# Design review: a nanobody against a bacterial response regulator

Target, a bacterial response regulator (possibly a single domain of it): MLQILLIEDEQRIAELIKRGLEEQGYAVTVAFDGLTGKKLAIGNQYDIIITDIILPSINGIDLCKQIRNVKPDVPINVVCF

Starting binder, a 125-residue nanobody: QVQLVESGGGVVQTGDSLMLSCTVSGHIFIITSMGWFRQTPRKQREFVAAIRRSTDREIYGNSVKGRFTVSRDNAKNMVYLRMNSLKPEDTAVYFCAVRAIIADDDGKIRLRVYWGQGTQVTVSS

Predicted structure:
């Protein structure tokens, strides 16, 4: 089962995306802020990381760069805005 | 189907202001964020600014913070970029982008980013 990390601070949006992805057979972990998302992305293995650009305390572009500096070879497309 | 069309680009002089507009047309289930990127021939696409669809939360790239303002009109499905104190370094093709949740023909929910074709901004010395 492919593992997705979803970094999305709006709860309603995160739940809608999570349910849609789970219906497609993905396992989805949600982080509701960029710092939690970064810790999870670095400390665990995910096949896809999906992030919003607008997050509390960190811009998602910078978050994506920080994650890629540690895990440059994420084997699945990283969906960044 | 879905189209993003930028307008307002042109040739201006250092210190001038310019306002870009982007019209989003076609059916989109949920737009989450709208924003602007720019690209020159020698560099990777650079993030400029973005605004949340549901709130007024905005974020800016470091090179434009304090000079550019992003805004939107949800009723018209438009996003804007007001560019003040323009510099030659701001010369680029500016792209509108929309992050959205869509339902495809199978009824499956997907996350997608739509891109416009871009509008040229040239800032003369």
């Amino acid at each position: 089962m492919l593992q997705i990390l979803l970094i999305e601070d709006e709860q309603r949006i995160a739940e809608l995306i999570k349910r849609g992805l789970e219906e497609q057979g993905y396992a989805v972990t949600v982080a509701f802020d960029g710092l939690t998302g970064k810790k999870l992305a670095i400390g665990n293995q995910y096949d896809i990381i999906i992030t919003d650009i607008i997050l509390p305390s960190i811009n998602g572009i910078d978050l994506c760069k920080q994650i890629r500096n540690v895990k440059p070879d994420v084997p699945i497309n990283v969906v960044c805005f | 189907q879905v189209q993003l069309v930028e307008s307002g680009g042109g040739v201006v002089q250092t210190g001038d202001s310019l306002m870009l507009s982007c019209t989003v047309s076609g059916h989109i289930f949920i737009i989450t964020s709208m924003g602007w990127f720019r690209q020159t021939p020698r560099k990777q696409r650079e993030f400029v600014a973005a605004i949340r669809r549901s709130t007024d939360r905005e974020i800016y790239g470091n090179s434009v913070k304090g000079r550019f303002t992003v805004s939107r009109d949800n009723a018209k499905n438009m996003v804007y970029l007001r560019m003040n104190s323009l510099k030659p370094e701001d010369t680029a093709v500016y792209f509108c982008a929309v992050r959205a949740i869509i339902a495809d023909d199978d009824g499956k929910i997907r996350l997608r980013v739509y891109w416009g074709q871009g509008t040229q901004v040239t800032v003369s010395s």

The site on the target has an acidic cluster (Glu8, Asp9, Glu10, Asp52), a helix face running from Ile13 to Gln24, and hydrophobic patches around Ile53, Ile54 and Ile61 and at Val79 to Phe81. Numbering is sequential along each chain and follows no antibody scheme.

All structures are computed, and every verdict on binding is a prediction from the modeled interface, not a measurement. Each trial is compared with the template, the best design up to that point.

## CDR1 and CDR2 at the acidic cluster

Trial 1 is Thr32→Tyr, and the modeled interface is plausibly far less stable. The binder's Thr32 packs against target Ile13, whereas the tyrosine variant has no reliable pose. The ring may be too bulky here.

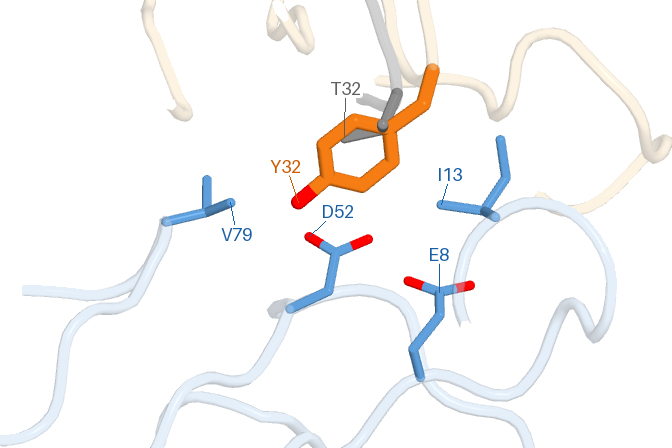
Thr32→Tyr near target Ile13 and Asp52, with the old side chain gray, the new one orange and target residues blue. Dashes in these pictures mark polar contacts in a single prediction; some don't hold up in repeat predictions, and the text doesn't count them.

In trial 2, Gly35→Tyr + Arg52→Phe + Arg57→Phe, predicted affinity declines sharply. In the template, Gly35 grazes target Phe81, Arg57 rests on target Ile54, and Arg52 forms salt bridges with target Asp9, Glu10 and Asp52. The variant cannot be placed with confidence. Losing the positive charge is a likely cause, though the substitutions cannot be separated.

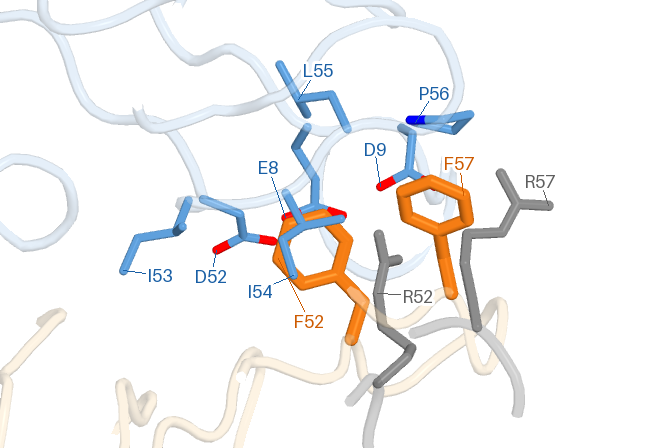
Arg52→Phe and Arg57→Phe near target Asp9, Asp52 and Ile54.

Trial 3 is Ser33→Thr, which the calculations indicate favors complex formation. The serine only brushes the target, while threonine hydrogen-bonds to target Asp52 and packs against it, Ile54 and Phe81. The added methyl probably fills space and orients the hydroxyl. Elsewhere, the binder's Arg110 gains a hydrogen bond to target Gln24, although its Arg52 loses the bridge to target Asp9. This variant becomes the template.

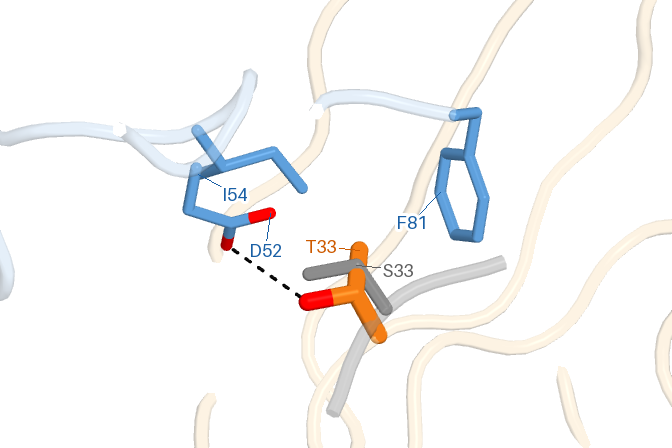
Ser33→Thr with target Asp52, Ile54 and Phe81.

## CDR3 along the helix

Trial 4, Ile109→Glu, reads as a probable loss in predicted affinity. The isoleucine lies loosely along the target helix, and glutamate adds a salt bridge to target Arg12 and packs on Leu16. However, the binder's Thr33 loses its hold on target Asp52, which may cost more than the new bridge returns.

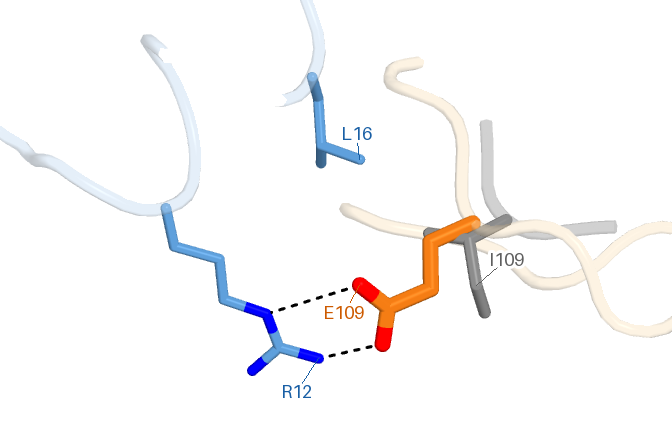
Ile109→Glu with target Arg12 and Leu16, the old binder laid onto the new pose.

## Around target Asp52

Trial 5 applies Thr32→Tyr to the current template, and the computed interface is plausibly much less stable. Once again, threonine's contact with target Ile13 gives way to an uncertain pose, so Thr33 does not rescue this substitution.

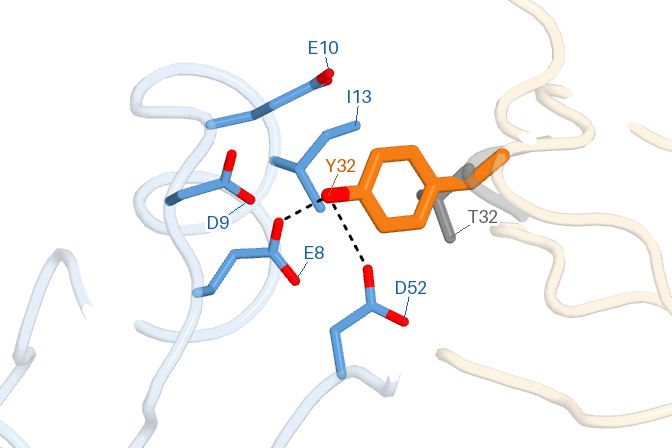
Thr32→Tyr near target Glu10, Ile13 and Asp52.

For trial 6, Thr33→Val, predicted affinity declines. Valine has nearly the shape of threonine and still packs on target Ile54 and Phe81, but it cannot hydrogen-bond to target Asp52. This close comparison suggests that the hydroxyl matters.

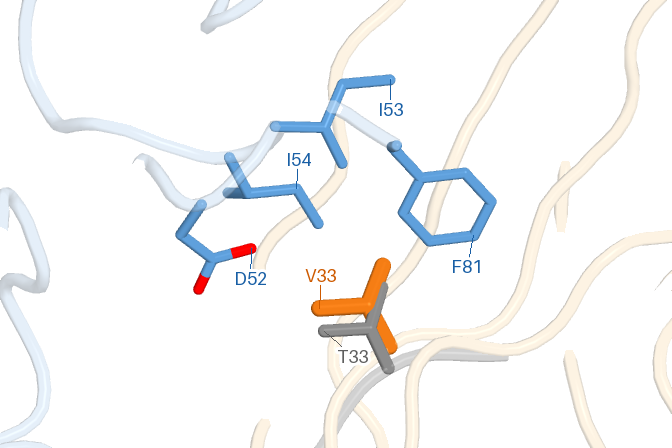
Thr33→Val with target Asp52, Ile54 and Phe81.

Trial 7 is Arg52→Tyr, calculated to strongly disfavor the complex. The arginine bridges target Glu8, Glu10 and Asp52, and without it no dependable pose emerges. A neutral ring presumably cannot offset such concentrated negative charge.

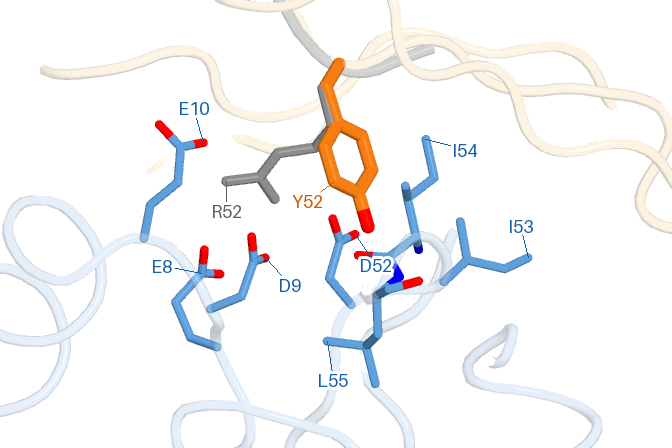
Arg52→Tyr near target Glu8, Glu10 and Asp52, the variant laid onto the earlier design's pose.

## The hydrophobic patches

Trial 8, Ile51→Leu + Ile59→Leu + Val98→Ile, is probably a gain in predicted affinity. Binder position 59 shifts its packing from target Ile54 to Ile53 while staying against target Asn59. Position 51 still only skims target Ile54, and position 98 loses a faint contact with target Phe81. The binder's Arg52 recovers its bridge to target Asp9, while Thr32, Thr33 and Ala50 shed some packing. No single substitution can take the credit, and all three enter the template.

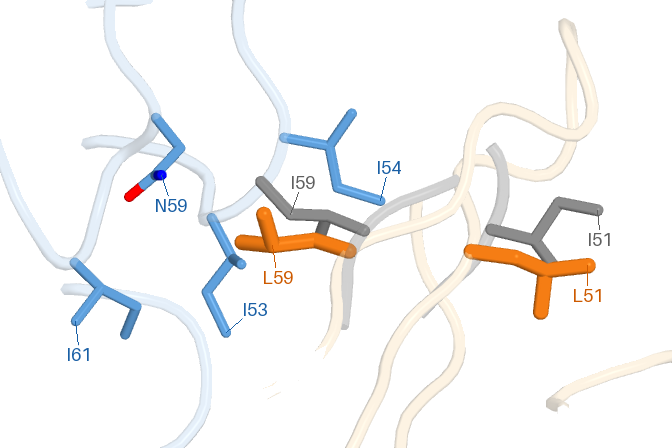
Ile59→Leu and Ile51→Leu with target Ile53, Ile54, Asn59 and Ile61.

After trial 9, Arg99→Lys + Arg110→Gly + Leu111→Phe, the modeled interface is plausibly far less stable. Lys99 keeps the bridge to target Asp52 and hydrogen-bonds to the target's Thr51 backbone, but drops the bridge to Glu8. Gly110 gives up the hydrogen bond to target Gln24, and Phe111 moves from target Ile17 to Ile50 and Val79. The lost polar contacts may be responsible, but none is tested alone.

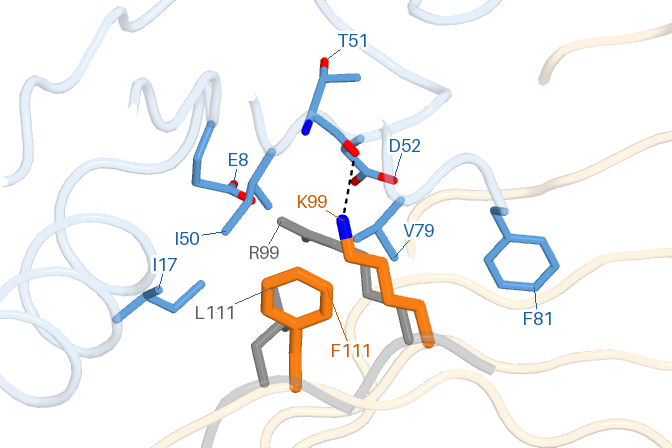
Arg99→Lys and Leu111→Phe with target Glu8, Ile17, Ile50, Asp52 and Val79.

## The acidic cluster and neighboring Ile13

With trial 10, Arg52→Leu, predicted affinity falls steeply. Arginine's salt bridges to target Glu8, Asp9, Glu10 and Asp52 disappear, and leucine hardly reaches the surface. Since both an aliphatic and an aromatic replacement fare badly on their own, the missing charge is a likelier explanation than bulk.

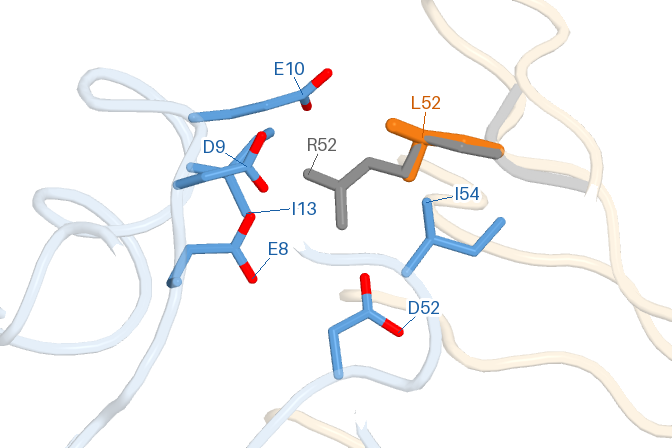
Arg52→Leu with target Glu8, Asp9, Glu10 and Asp52.

Trial 11 is Thr32→Phe, which the calculations indicate heavily disfavors binding. The ring packs on target Ile13, which threonine now only grazes. Yet the binder's Arg99 loses its bridge to target Glu8, and Arg110 its hydrogen bond to target Gln24. As with tyrosine, a large ring here seems to disturb the wider fit.

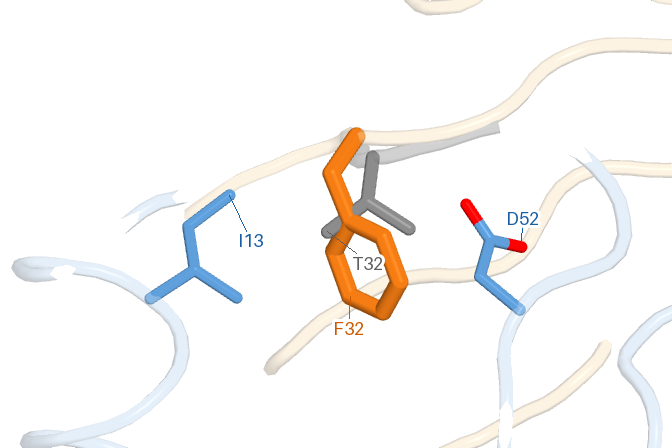
Thr32→Phe with target Ile13 and Asp52.

## CDR2 against the Ile53–Ile54 loop

Trial 12, Leu59→Phe, probably brings a large loss in predicted affinity. The ring contacts target Ile54 in place of Ile53 and Asn59. The binder also loses Arg52's bridge to target Glu10 and the packing of Phe29 and Ile101 on target Leu16, suggesting that the bulk shifts its pose.

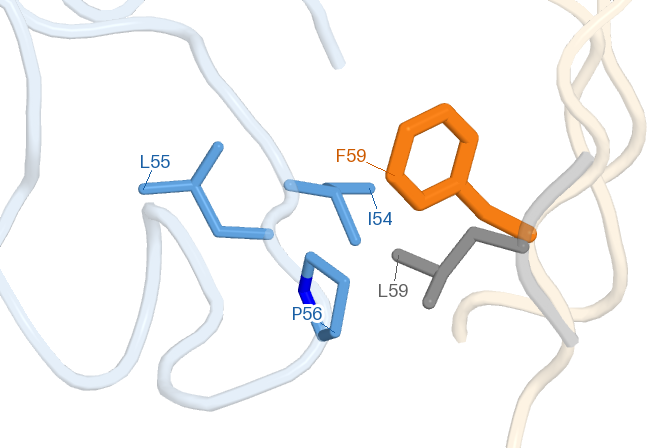
Leu59→Phe with target Ile54, Leu55 and Pro56, the old binder laid onto the new pose.

After trial 13, Leu59→Pro, the computed interface is plausibly much less stable. Proline likewise trades target Ile53 and Asn59 for Ile54, and contacts gained elsewhere do not compensate. It lacks leucine's reach and may also strain the binder's backbone.

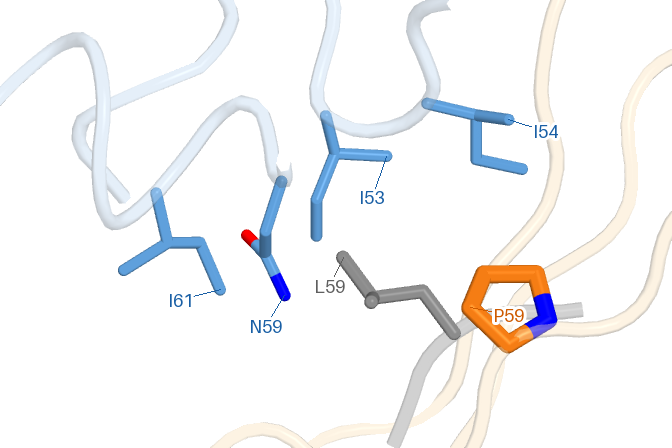
Leu59→Pro with target Ile53, Ile54 and Asn59.

For trial 14, Ala50→Tyr + Arg52→Tyr + Arg57→Ile, predicted affinity drops sharply. The template's Ala50 and Arg57 lie against target Ile54, the former only lightly, and the variant has no trustworthy pose. Given trial 7, removing Arg52 could be enough, so little can be said about the other two substitutions.

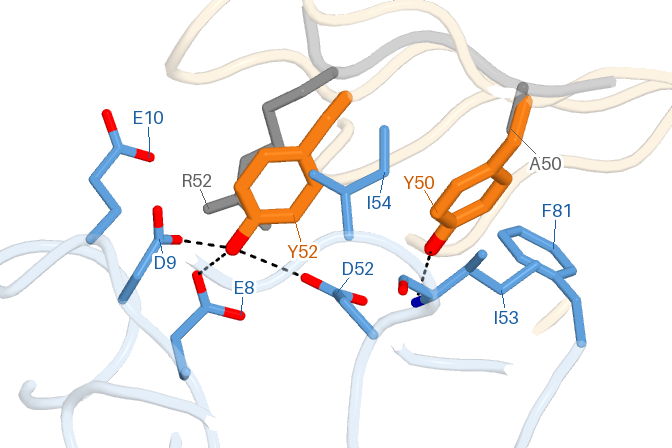
Arg52→Tyr and Ala50→Tyr near the target's acidic cluster and Ile54.

## CDR1 together with CDR3

Trial 15 is Thr33→Ser + Arg110→Val + Val113→Asn, calculated to disfavor the complex. Ser33 hydrogen-bonds to target Asp52 but lacks threonine's packing. Val110 cannot hydrogen-bond to target Gln24, and Asn113 swaps packing on target Val79 for a hydrogen bond to Asn77. The result agrees with trial 3, though any of the three may contribute.

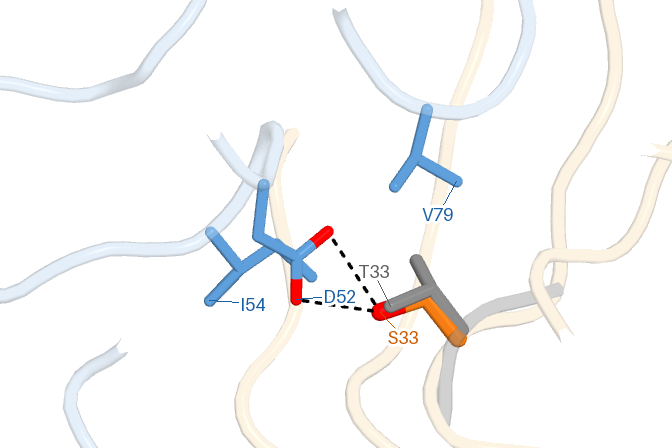
Thr33→Ser with target Asp52, Ile54 and Val79.

Trial 16, Thr33→Ile + Ile109→Phe + Val113→Ile, reads as a probable loss in predicted affinity. Ile33 leaves target Asp52 for Phe81, Phe109 stays on target Leu16, and Ile113 moves from target Val79 to Phe81. The missing hydroxyl is a reasonable suspect given trial 6, but it is not isolated here.

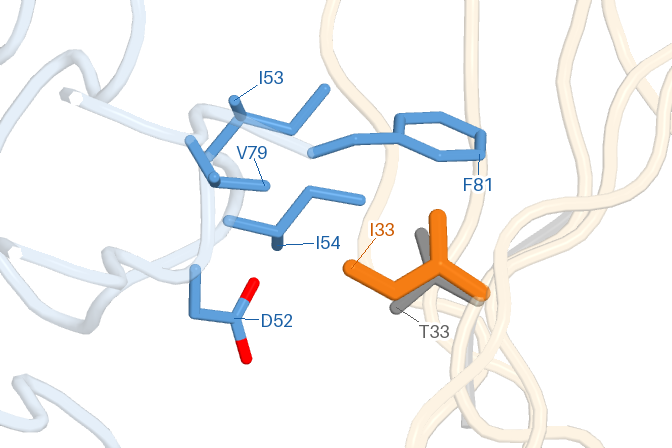
Thr33→Ile with target Asp52, Val79 and Phe81.

## The whole interface

The best design is the trial 8 template, carrying Ser33→Thr + Ile51→Leu + Ile59→Leu + Val98→Ile. It is predicted to bind far better than the starting nanobody, with moderate confidence in its modeled interface.

Final sequence: QVQLVESGGGVVQTGDSLMLSCTVSGHIFIITTMGWFRQTPRKQREFVAALRRSTDRELYGNSVKGRFTVSRDNAKNMVYLRMNSLKPEDTAVYFCAIRAIIADDDGKIRLRVYWGQGTQVTVSS

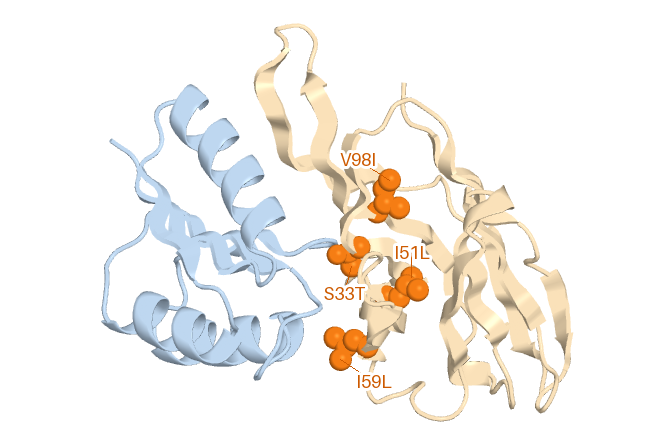
The final complex, with the target pale blue, the binder pale orange and side chains that differ from the start as orange spheres.

The predictions favor positive charge facing the target's acidic cluster. The best-supported position is the binder's Arg52, joined by Arg99 at target Glu8 and Asp52. At binder position 33 they favor threonine, which offers target Asp52 both a hydroxyl and close packing.

Around this polar center, the favored design sets Leu59, Phe37 and Phe47 against target Ile53, and Val113 against target Val79. The binder's Phe29, Ile30, Ile101, Ile109 and Leu111 cover the target helix at Ile13, Leu16 and Ile17, while Arg110 hydrogen-bonds to target Gln24. The evidence for Arg99, Arg110, Leu111 and Val113 comes only from contacts and combined substitutions.

In the binder, the predictions argue against neutral residues at 52, aromatic rings at 32, purely hydrophobic side chains at 33, phenylalanine or proline at 59, and glutamate at 109. A new local contact is not predicted to pay when it comes with a weaker hold on the acidic cluster.